The target is 2-amino-4-hydroxy-6-hydroxymethyldihydropteridine pyrophosphokinase, a folate-pathway enzyme from Gammaproteobacteria.

Target sequence: MTELAGGYLLGLGSNINPQHNFAAIVRQLLRHFDALHLSRVLHIPPVGMNSHRDFLNAVAFLETDMEEAALKAICNKIEVELGRDREDPNSKLKDRPADIDILAHFSSPDDWQRSASSLTDEYFLYPLINELRAFLTDAATTPIMQKGTLVSTDGLTFGETAATIHRD

Starting binder, an 88-residue minibinder: SRAVEEFLEKFEEANQEAVDELERKLEDGEEITEEDVKRMLKQMKFDYQMALEFIAQNNDNDEEATELAREIHQEFLEAFEEAVRRYR

Predicted structure:
């Protein structure tokens, strides 16, 4: 069994042209990393009454020894390049072409045993975190009944199931 | 398990927030469109589906947690639909 290197658990999202922009997130991350481990992509209704746009969301794991501050800088740069307005006082409530959140740094295999509630308050991600854990540790889990959303744009195809996506 | 209990607390809070938001807007005289109602019901249904999936994944999975999730969903769905009917 291949032992996982340390790395970071990420939350990925988009609700502006999400087919295009979610693929762009993945492509931009792969400019910096050899591979990205990704859960299925869920189609999620908007939260609250202030937005009417559905989201695409997934959880990802990046194997890297990069410092968190350096990774954060890369993630912020990708968000800026895809159009996030960080000067808008309502940016957290607004539509997001790209949303990349660092959920946790995992430095050992035992970190995969951390509860999902210790990793994020976004409880709709919990089944995706469990799916990704099972995929990466080759463990059995009850499959998610919610179907994954196919993302097939610009030479990338993913989202229906958990998968490892490689740089070209 | 504690993970399931914490999840169900968040699930219940989300349902309560949805009903409260609808009632607040209706009390303020805001126009609530049929599309707004459909969107909010879709959120509630999605949250319920994710609750059932999380319970199943944890394999503490028991009929009690599943029944509680169902009861929460039904309670707030009924409250939501009643609010819509009262103010239509």
């Amino acid at each position: 069994m291949t032992e996982l290197a340390g790395g970071y658990l990420l939350g990925l999202g988009s609700n502006i042209n999400p087919q295009h922009n979610f693929a762009a997130i993945v492509r931009q991350l792969l400019r910096h990393f050899d591979a990205l481990h990704l859960s299925r992509v869920l189609h999620i209704p908007p939260v609250g009454m202030n937005s009417h746009r559905d989201f695409l969301n997934a959880v990802a794991f990046l194997e890297t020894d990069m410092e968190e501050a350096a990774l954060k800088a890369i993630c912020n740069k990708i968000e800026v390049e895809l159009g996030r307005d960080r000067e808008d006082p309502n940016s957290k409530l607004k539509d997001r072409p790209a949303d990349i959140d660092i959920l946790a740094h995992f430095s050992s295999p035992d970190d995969w045993q951390r509860s999902a509630s210790s990793l994020t308050d976004e409880y709709f991600l919990y089944p995706l975190i469990n799916e990704l854990r099972a995929f990466l540790t080759d463990a059995a889990t009850t499959p998610i009944m919610q179907k994954g959303t196919l993302v097939s744009t610009d030479g990338l195809t993913f989202g229906e199931t958990a998968a490892t996506i490689h740089r070209d | 398990s504690r993970a399931v209990e914490e999840f169900l607390e968040k699930f219940e809070e989300a349902n309560q927030e949805a009903v409260d938001e609808l009632e607040r807007k209706l009390e303020d005289g805001e126009e609530i469109t049929e599309e707004d109602v459909k969107r909010m019901l879709k959120q509630m249904k999605f949250d319920y589906q994710m609750a059932l999936e999380f319970i199943a994944q944890n394999n503490d999975n028991d009929e009690e947690a599943t029944e509680l999730a169902r009861e929460i969903h039904q309670e707030f769905l009924e409250a939501f639909e009643e609010a819509v009917r009262r103010y239509r």

The site spans the target's strand and loop from Leu42 to His52, a largely helical patch from Ser117 to Glu131, and a loop from Thr141 to Gln146. The binder meets it mainly with its first two helices. Every structure and outcome here is a model's prediction, with no experiment behind it.

## Candidate 1: K42D

Does K42D make the binder bind better?

Result: No, predicted binding stays about the same. Lys42, in the binder's second helix, rests against target Pro45, which aspartate only grazes. Reversing the charge and loosening this contact seem to cost little.

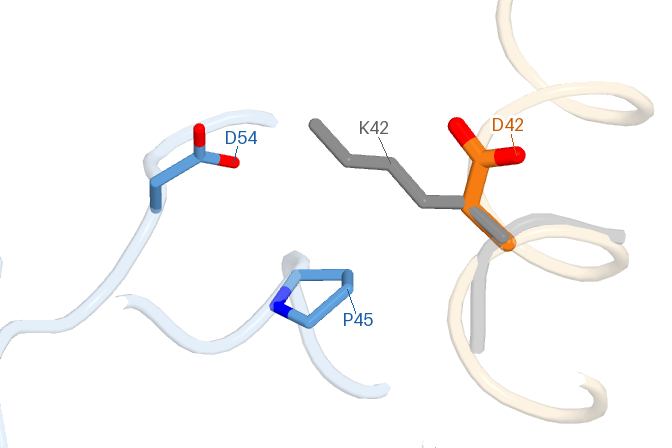
K42D beside target Pro45 and Asp54, with the old side chain gray, the new one orange and target residues blue. Throughout, dashed lines are the polar contacts of just the one model drawn; the text counts only contacts that most of the models share.

## Candidate 2: K10S

What does K10S do to binding?

Result: It impairs predicted binding. Lys10, in the first helix, forms a salt bridge with target Asp121 and lies against Tyr123. Serine may be too short to reach either, though the model cannot place this candidate reliably.

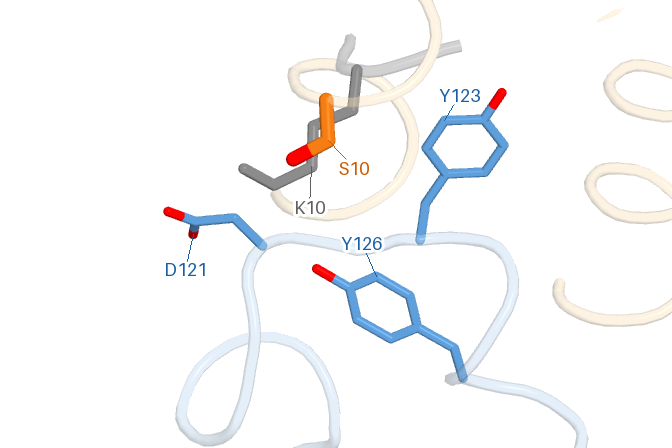
K10S with target Asp121, Tyr123 and Tyr126.

## Candidate 3: F7H/F46L

Would F7H/F46L bind more weakly than the current lead, or more strongly?

Result: More weakly, the model predicts. The binder's Phe7 sits against target Tyr123 and Tyr126, while its Phe46 covers target Ile44, Pro45 and Gln146. Both replacements offer less hydrophobic surface, but without a dependable model of the complex, neither can be singled out.

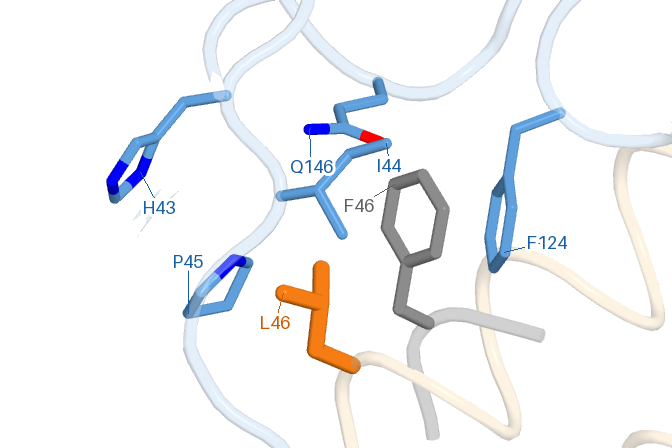
F46L among target His43, Ile44, Pro45, Phe124 and Gln146.

## Candidate 4: K10L/N58S

Is complex formation favored or disfavored by K10L/N58S?

Result: Neither; it is predicted to be about unchanged. Leu10 touches target Asp121 without a salt bridge, and Ser58 gives up a marginal contact with target Asn130. Given the serine result, side-chain bulk may matter more than charge at binder position 10.

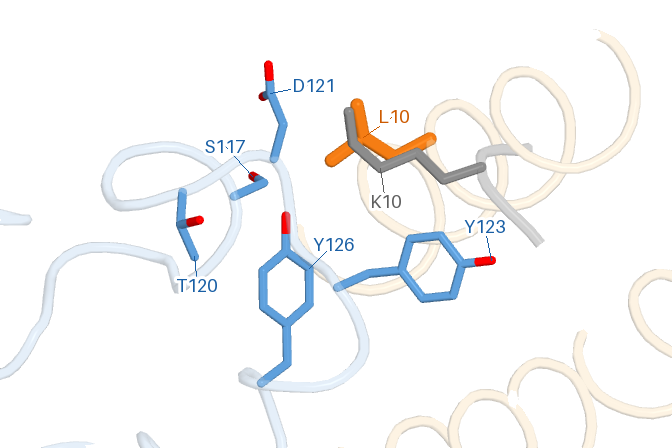
K10L near target Ser117, Asp121, Tyr123 and Tyr126.

## Candidate 5: I32A/F46R

Does I32A/F46R raise, lower or preserve binding?

Result: It lowers predicted binding. Alanine shortens the binder loop residue that touches target Met49, and arginine brings charge to the largely nonpolar patch at target Ile44 and Pro45. Either could hurt, and the candidate's placement is too uncertain to tell.

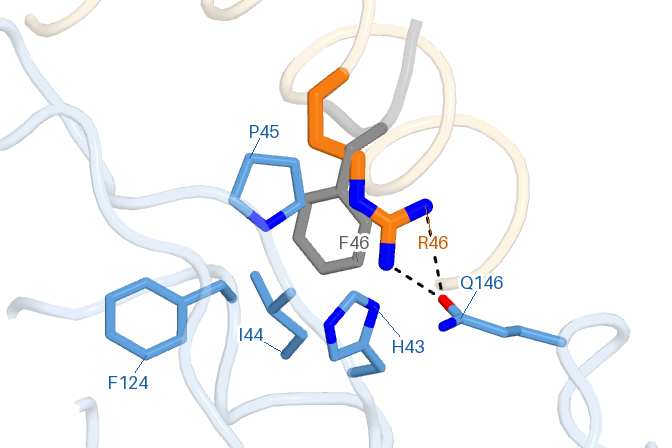
F46R among target His43, Ile44, Pro45, Phe124 and Gln146.

## Candidate 6: I32V

Does I32V raise binding?

Result: It doesn't; predicted binding is flat. Valine keeps isoleucine's contact with target Met49, so a slightly smaller branched side chain seems sufficient. A new hydrogen bond from binder Lys25 to target Asn50 brings no evident benefit.

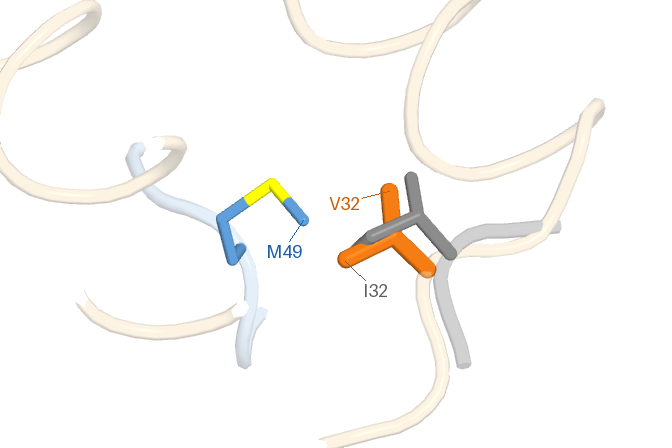
I32V beside target Met49.

## Candidate 7: M50I

Does M50I make the binder bind better?

Result: Yes, predicted binding rises sharply, and this becomes the current lead. Met50, in the second helix, touches target Leu42, Phe124 and Pro127, and isoleucine keeps only Phe124 and Pro127. Its compact, less flexible shape may seat the helix better. Elsewhere, binder Lys10 reaches target Tyr126 and binder Leu52 meets target Met145, but other contacts disappear, so contacts alone don't explain the size of the gain.

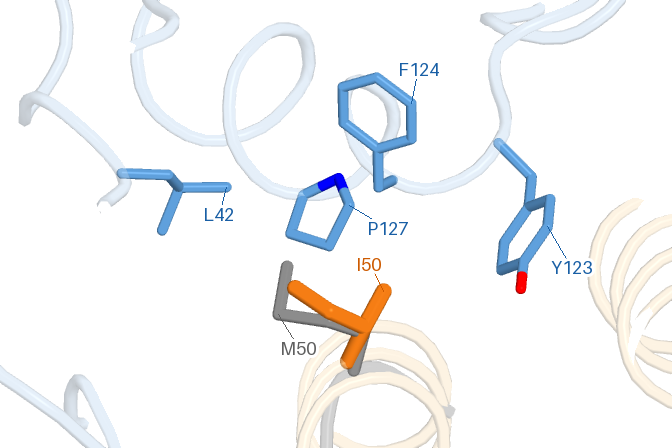
M50I with target Leu42, Tyr123, Phe124 and Pro127.

## Candidate 8: E21T/K42Y

What does E21T/K42Y do to binding?

Result: It impairs predicted binding. Binder Glu21 touches target Gly48 and hydrogen-bonds to the Met49 backbone; threonine keeps only a contact with Met49. Tyr42 stays against target Pro45 and adds a hydrogen bond to His43. The lost backbone bond is a plausible cause, though the mutations aren't separated.

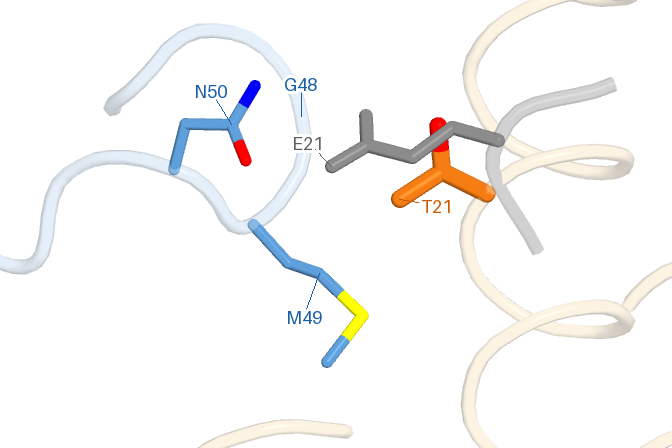
E21T beside target Gly48, Met49 and Asn50.

## Candidate 9: E53Q

Would E53Q bind more weakly than the current lead, or more strongly?

Result: More weakly, in the prediction. In the current lead, Glu53 forms a salt bridge with target Arg40, although it also sits near the like-charged Glu131. Glutamine loses that bridge and hydrogen-bonds to the target's Met145 backbone instead. Negative charge appears useful here on balance.

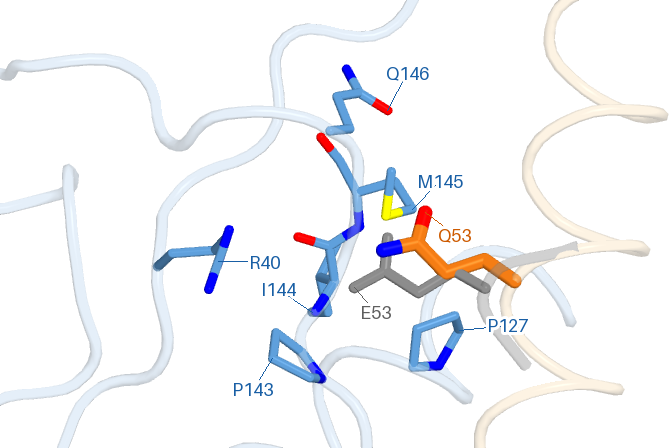
E53Q with target Arg40, Pro127, Ile144, Met145 and Gln146.

## Candidate 10: E6D/D47E

Is complex formation favored or disfavored by E6D/D47E?

Result: Neither, according to the model. Shortening binder Glu6 removes its hydrogen bond to target Ser117, while lengthening Asp47 preserves its bond to target Tyr123. The salt bridge from binder Lys10 also goes, again suggesting it is dispensable.

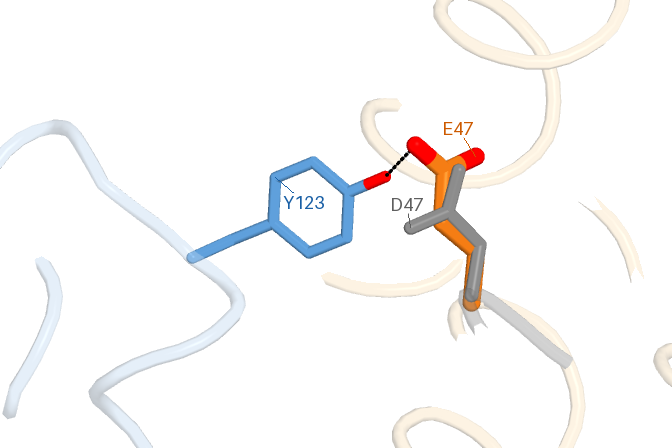
D47E beside target Tyr123.

## Candidate 11: Q57N

Does Q57N raise, lower or preserve binding?

Result: It lowers predicted binding severely. Gln57, late in the second helix, hydrogen-bonds to target Asn130 and the Pro127 backbone. Asparagine loses these bonds and leans against target Thr142. It offers the same amide on a chain one carbon shorter, so reach is probably what matters.

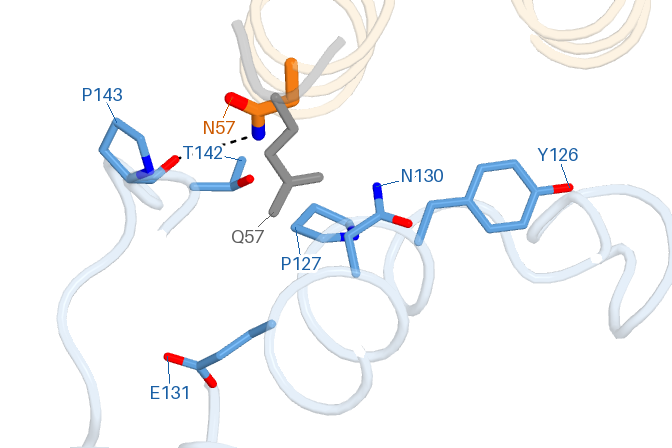
Q57N near target Pro127, Asn130, Glu131 and Thr142.

## Candidate 12: K42R/E53R

Does K42R/E53R raise binding?

Result: It doesn't; predicted binding falls steeply. Arg42 conserves the charge beside target Pro45, whereas Arg53 replaces the salt-bridge partner of target Arg40 with a like charge. Repulsion is a reasonable guess, but the mutations come together and yield no trustworthy structure.

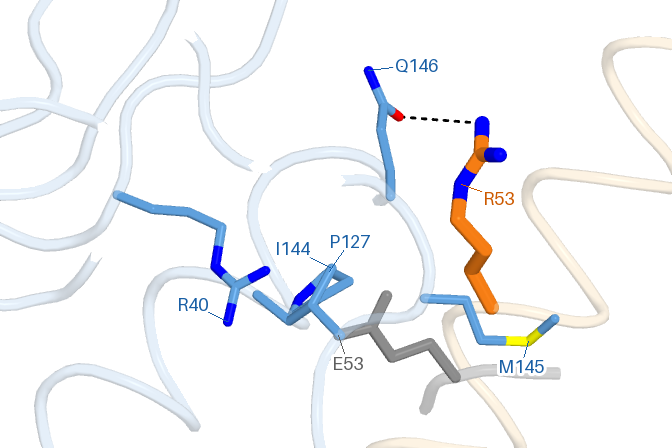
E53R with target Arg40, Pro127, Ile144, Met145 and Gln146.

## Candidate 13: Q49L

Does Q49L make the binder bind better?

Result: No, predicted binding holds roughly steady. Binder Gln49 only brushes target Met145 and Gln146, while leucine settles against Met145. The added hydrophobic contact brings no net gain, perhaps because binder Phe54 loses touch with target Pro127.

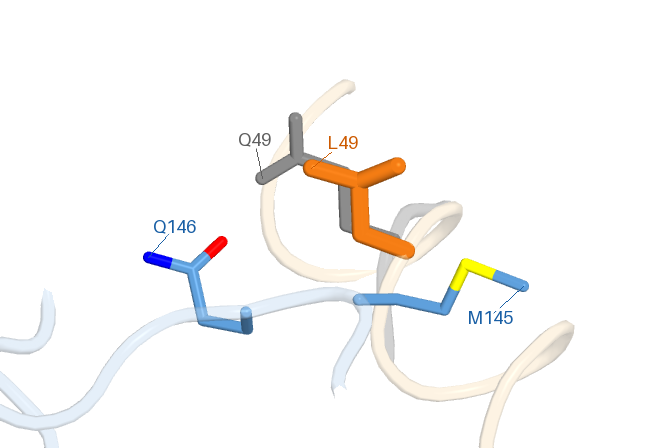
Q49L beside target Met145 and Gln146.

## Candidate 14: M40L/L52A

What does M40L/L52A do to binding?

Result: It greatly impairs predicted binding. Leu40 keeps methionine's contacts with target Gly48 and Met49, but Ala52 no longer reaches target Met145. That loss is the visible difference, yet the contacts don't explain so large a drop. Either mutation might also disturb the binder's own packing.

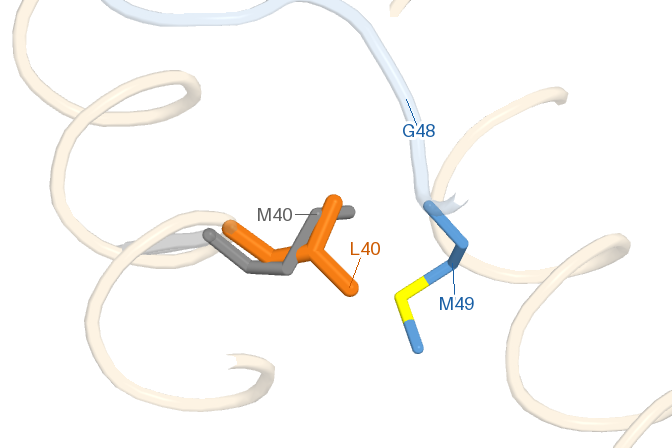
M40L beside target Gly48 and Met49.

## Candidate 15: Q43R/E53D

Would Q43R/E53D bind more weakly than the current lead, or more strongly?

Result: More strongly, the model predicts, and it becomes the current lead, retaining M50I. Binder Gln43 hydrogen-bonds to the target's Gly48 backbone; arginine instead bonds to the Pro45 backbone and lies along its ring. Asp53 gives up the salt bridge to target Arg40 but hydrogen-bonds to the backbone of Met145 and Gln146. A shorter acid may suit that loop, though either mutation could supply the gain.

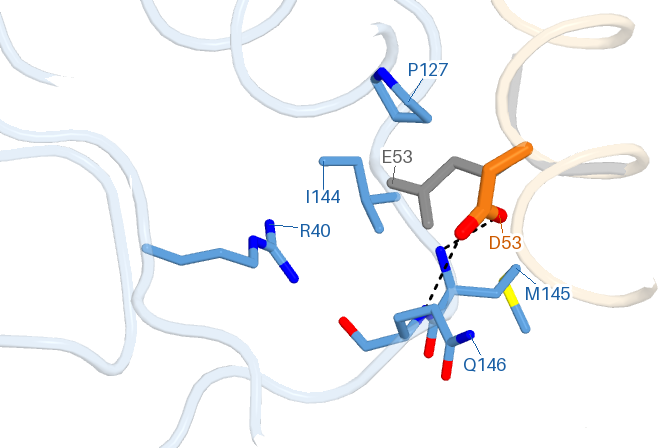
E53D with target Arg40, Pro127, Ile144, Met145 and Gln146.

## Candidate 16: R43Q/Q57H

Is complex formation favored or disfavored by R43Q/Q57H?

Result: Strongly disfavored, in the prediction. Back as glutamine, binder position 43 merely skims target Pro45 through Val47. His57 touches target Asn130 but loses glutamine's hydrogen bonds. This echoes Q57N, although the reversion may contribute too.

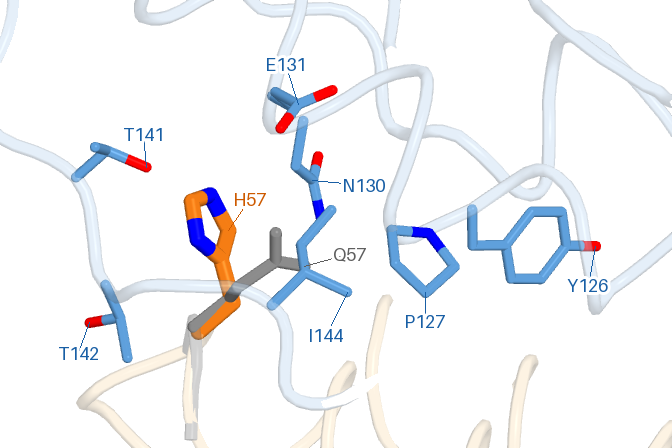
Q57H near target Tyr126, Pro127, Asn130 and Thr142.

## Candidate 17: R39N/D53F

Does R39N/D53F raise, lower or preserve binding?

Result: It lowers predicted binding. Binder Arg39 hydrogen-bonds to target His52 and the Ser51 backbone, while asparagine only contacts Pro46. Phe53 rests against target Arg40 and Pro127, but its ring cannot replace aspartate's backbone hydrogen bonds. Both positions lose polar contacts, so the cost may be shared.

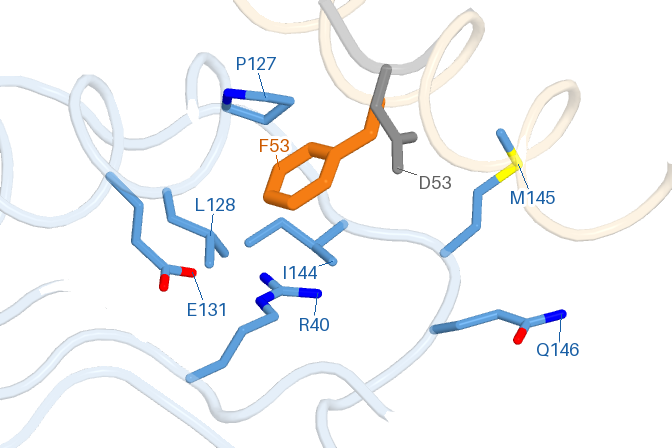
D53F with target Arg40, Pro127, Glu131, Met145 and Gln146.

## Candidate 18: E6L/R39H

Does E6L/R39H raise binding?

Result: It doesn't; predicted binding is about level. Leu6 drops the hydrogen bond to target Ser117. His39 loses arginine's hydrogen bonds but stays against target His52, which gains a bond from binder Asp36, perhaps in compensation.

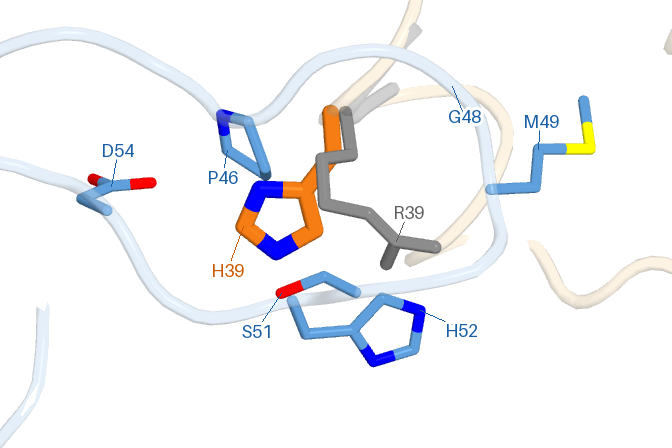
R39H near target Pro46, Ser51, His52 and Asp54.

## What this target wants

The best design is candidate 15, carrying Q43R/M50I/E53D. Its interface is modelled with confidence, and it is predicted to bind far better than the starting binder.

Final sequence: SRAVEEFLEKFEEANQEAVDELERKLEDGEEITEEDVKRMLKRMKFDYQIALDFIAQNNDNDEEATELAREIHQEFLEAFEEAVRRYR

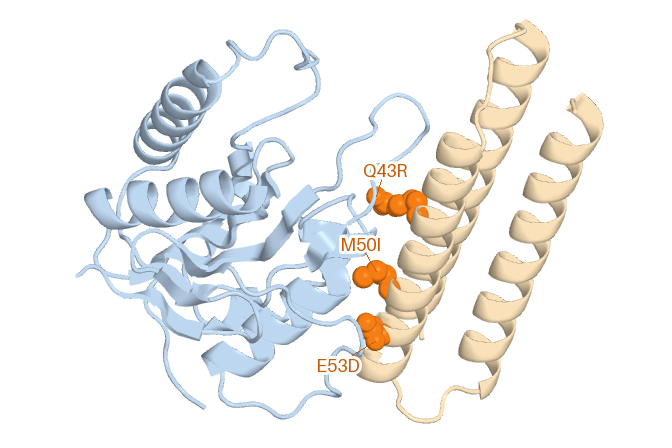
The final complex, with the target pale blue, the binder pale orange and the side chains that differ from the start as orange spheres.

The predictions favor a second helix with compact, hydrophobic Ile50 against target Phe124 and Pro127, and Gln57 reaching target Asn130 and the Pro127 backbone. They also favor an acid at binder position 53, best as aspartate beside the target's Met145 and Gln146 backbone, paired with binder Arg43 against target Pro45.

Position 10 appears to need a sizeable side chain, charged or not. Evidence from paired mutations alone supports keeping the binder's aromatic Phe7 and Phe46, its hydrogen-bonding Glu21, and its hydrophobic Met40 and Leu52. Binder positions 6, 32, 39, 42, 47 and 49 each tolerate at least some substitution without a predicted gain.

The modelled results argue against shortening or replacing Gln57, removing or reversing the charge at position 53, and shrinking Lys10 to serine. An added contact alone is a poor guide here, and the clearest predicted gain comes from changing the shape of a hydrophobic side chain already in the interface.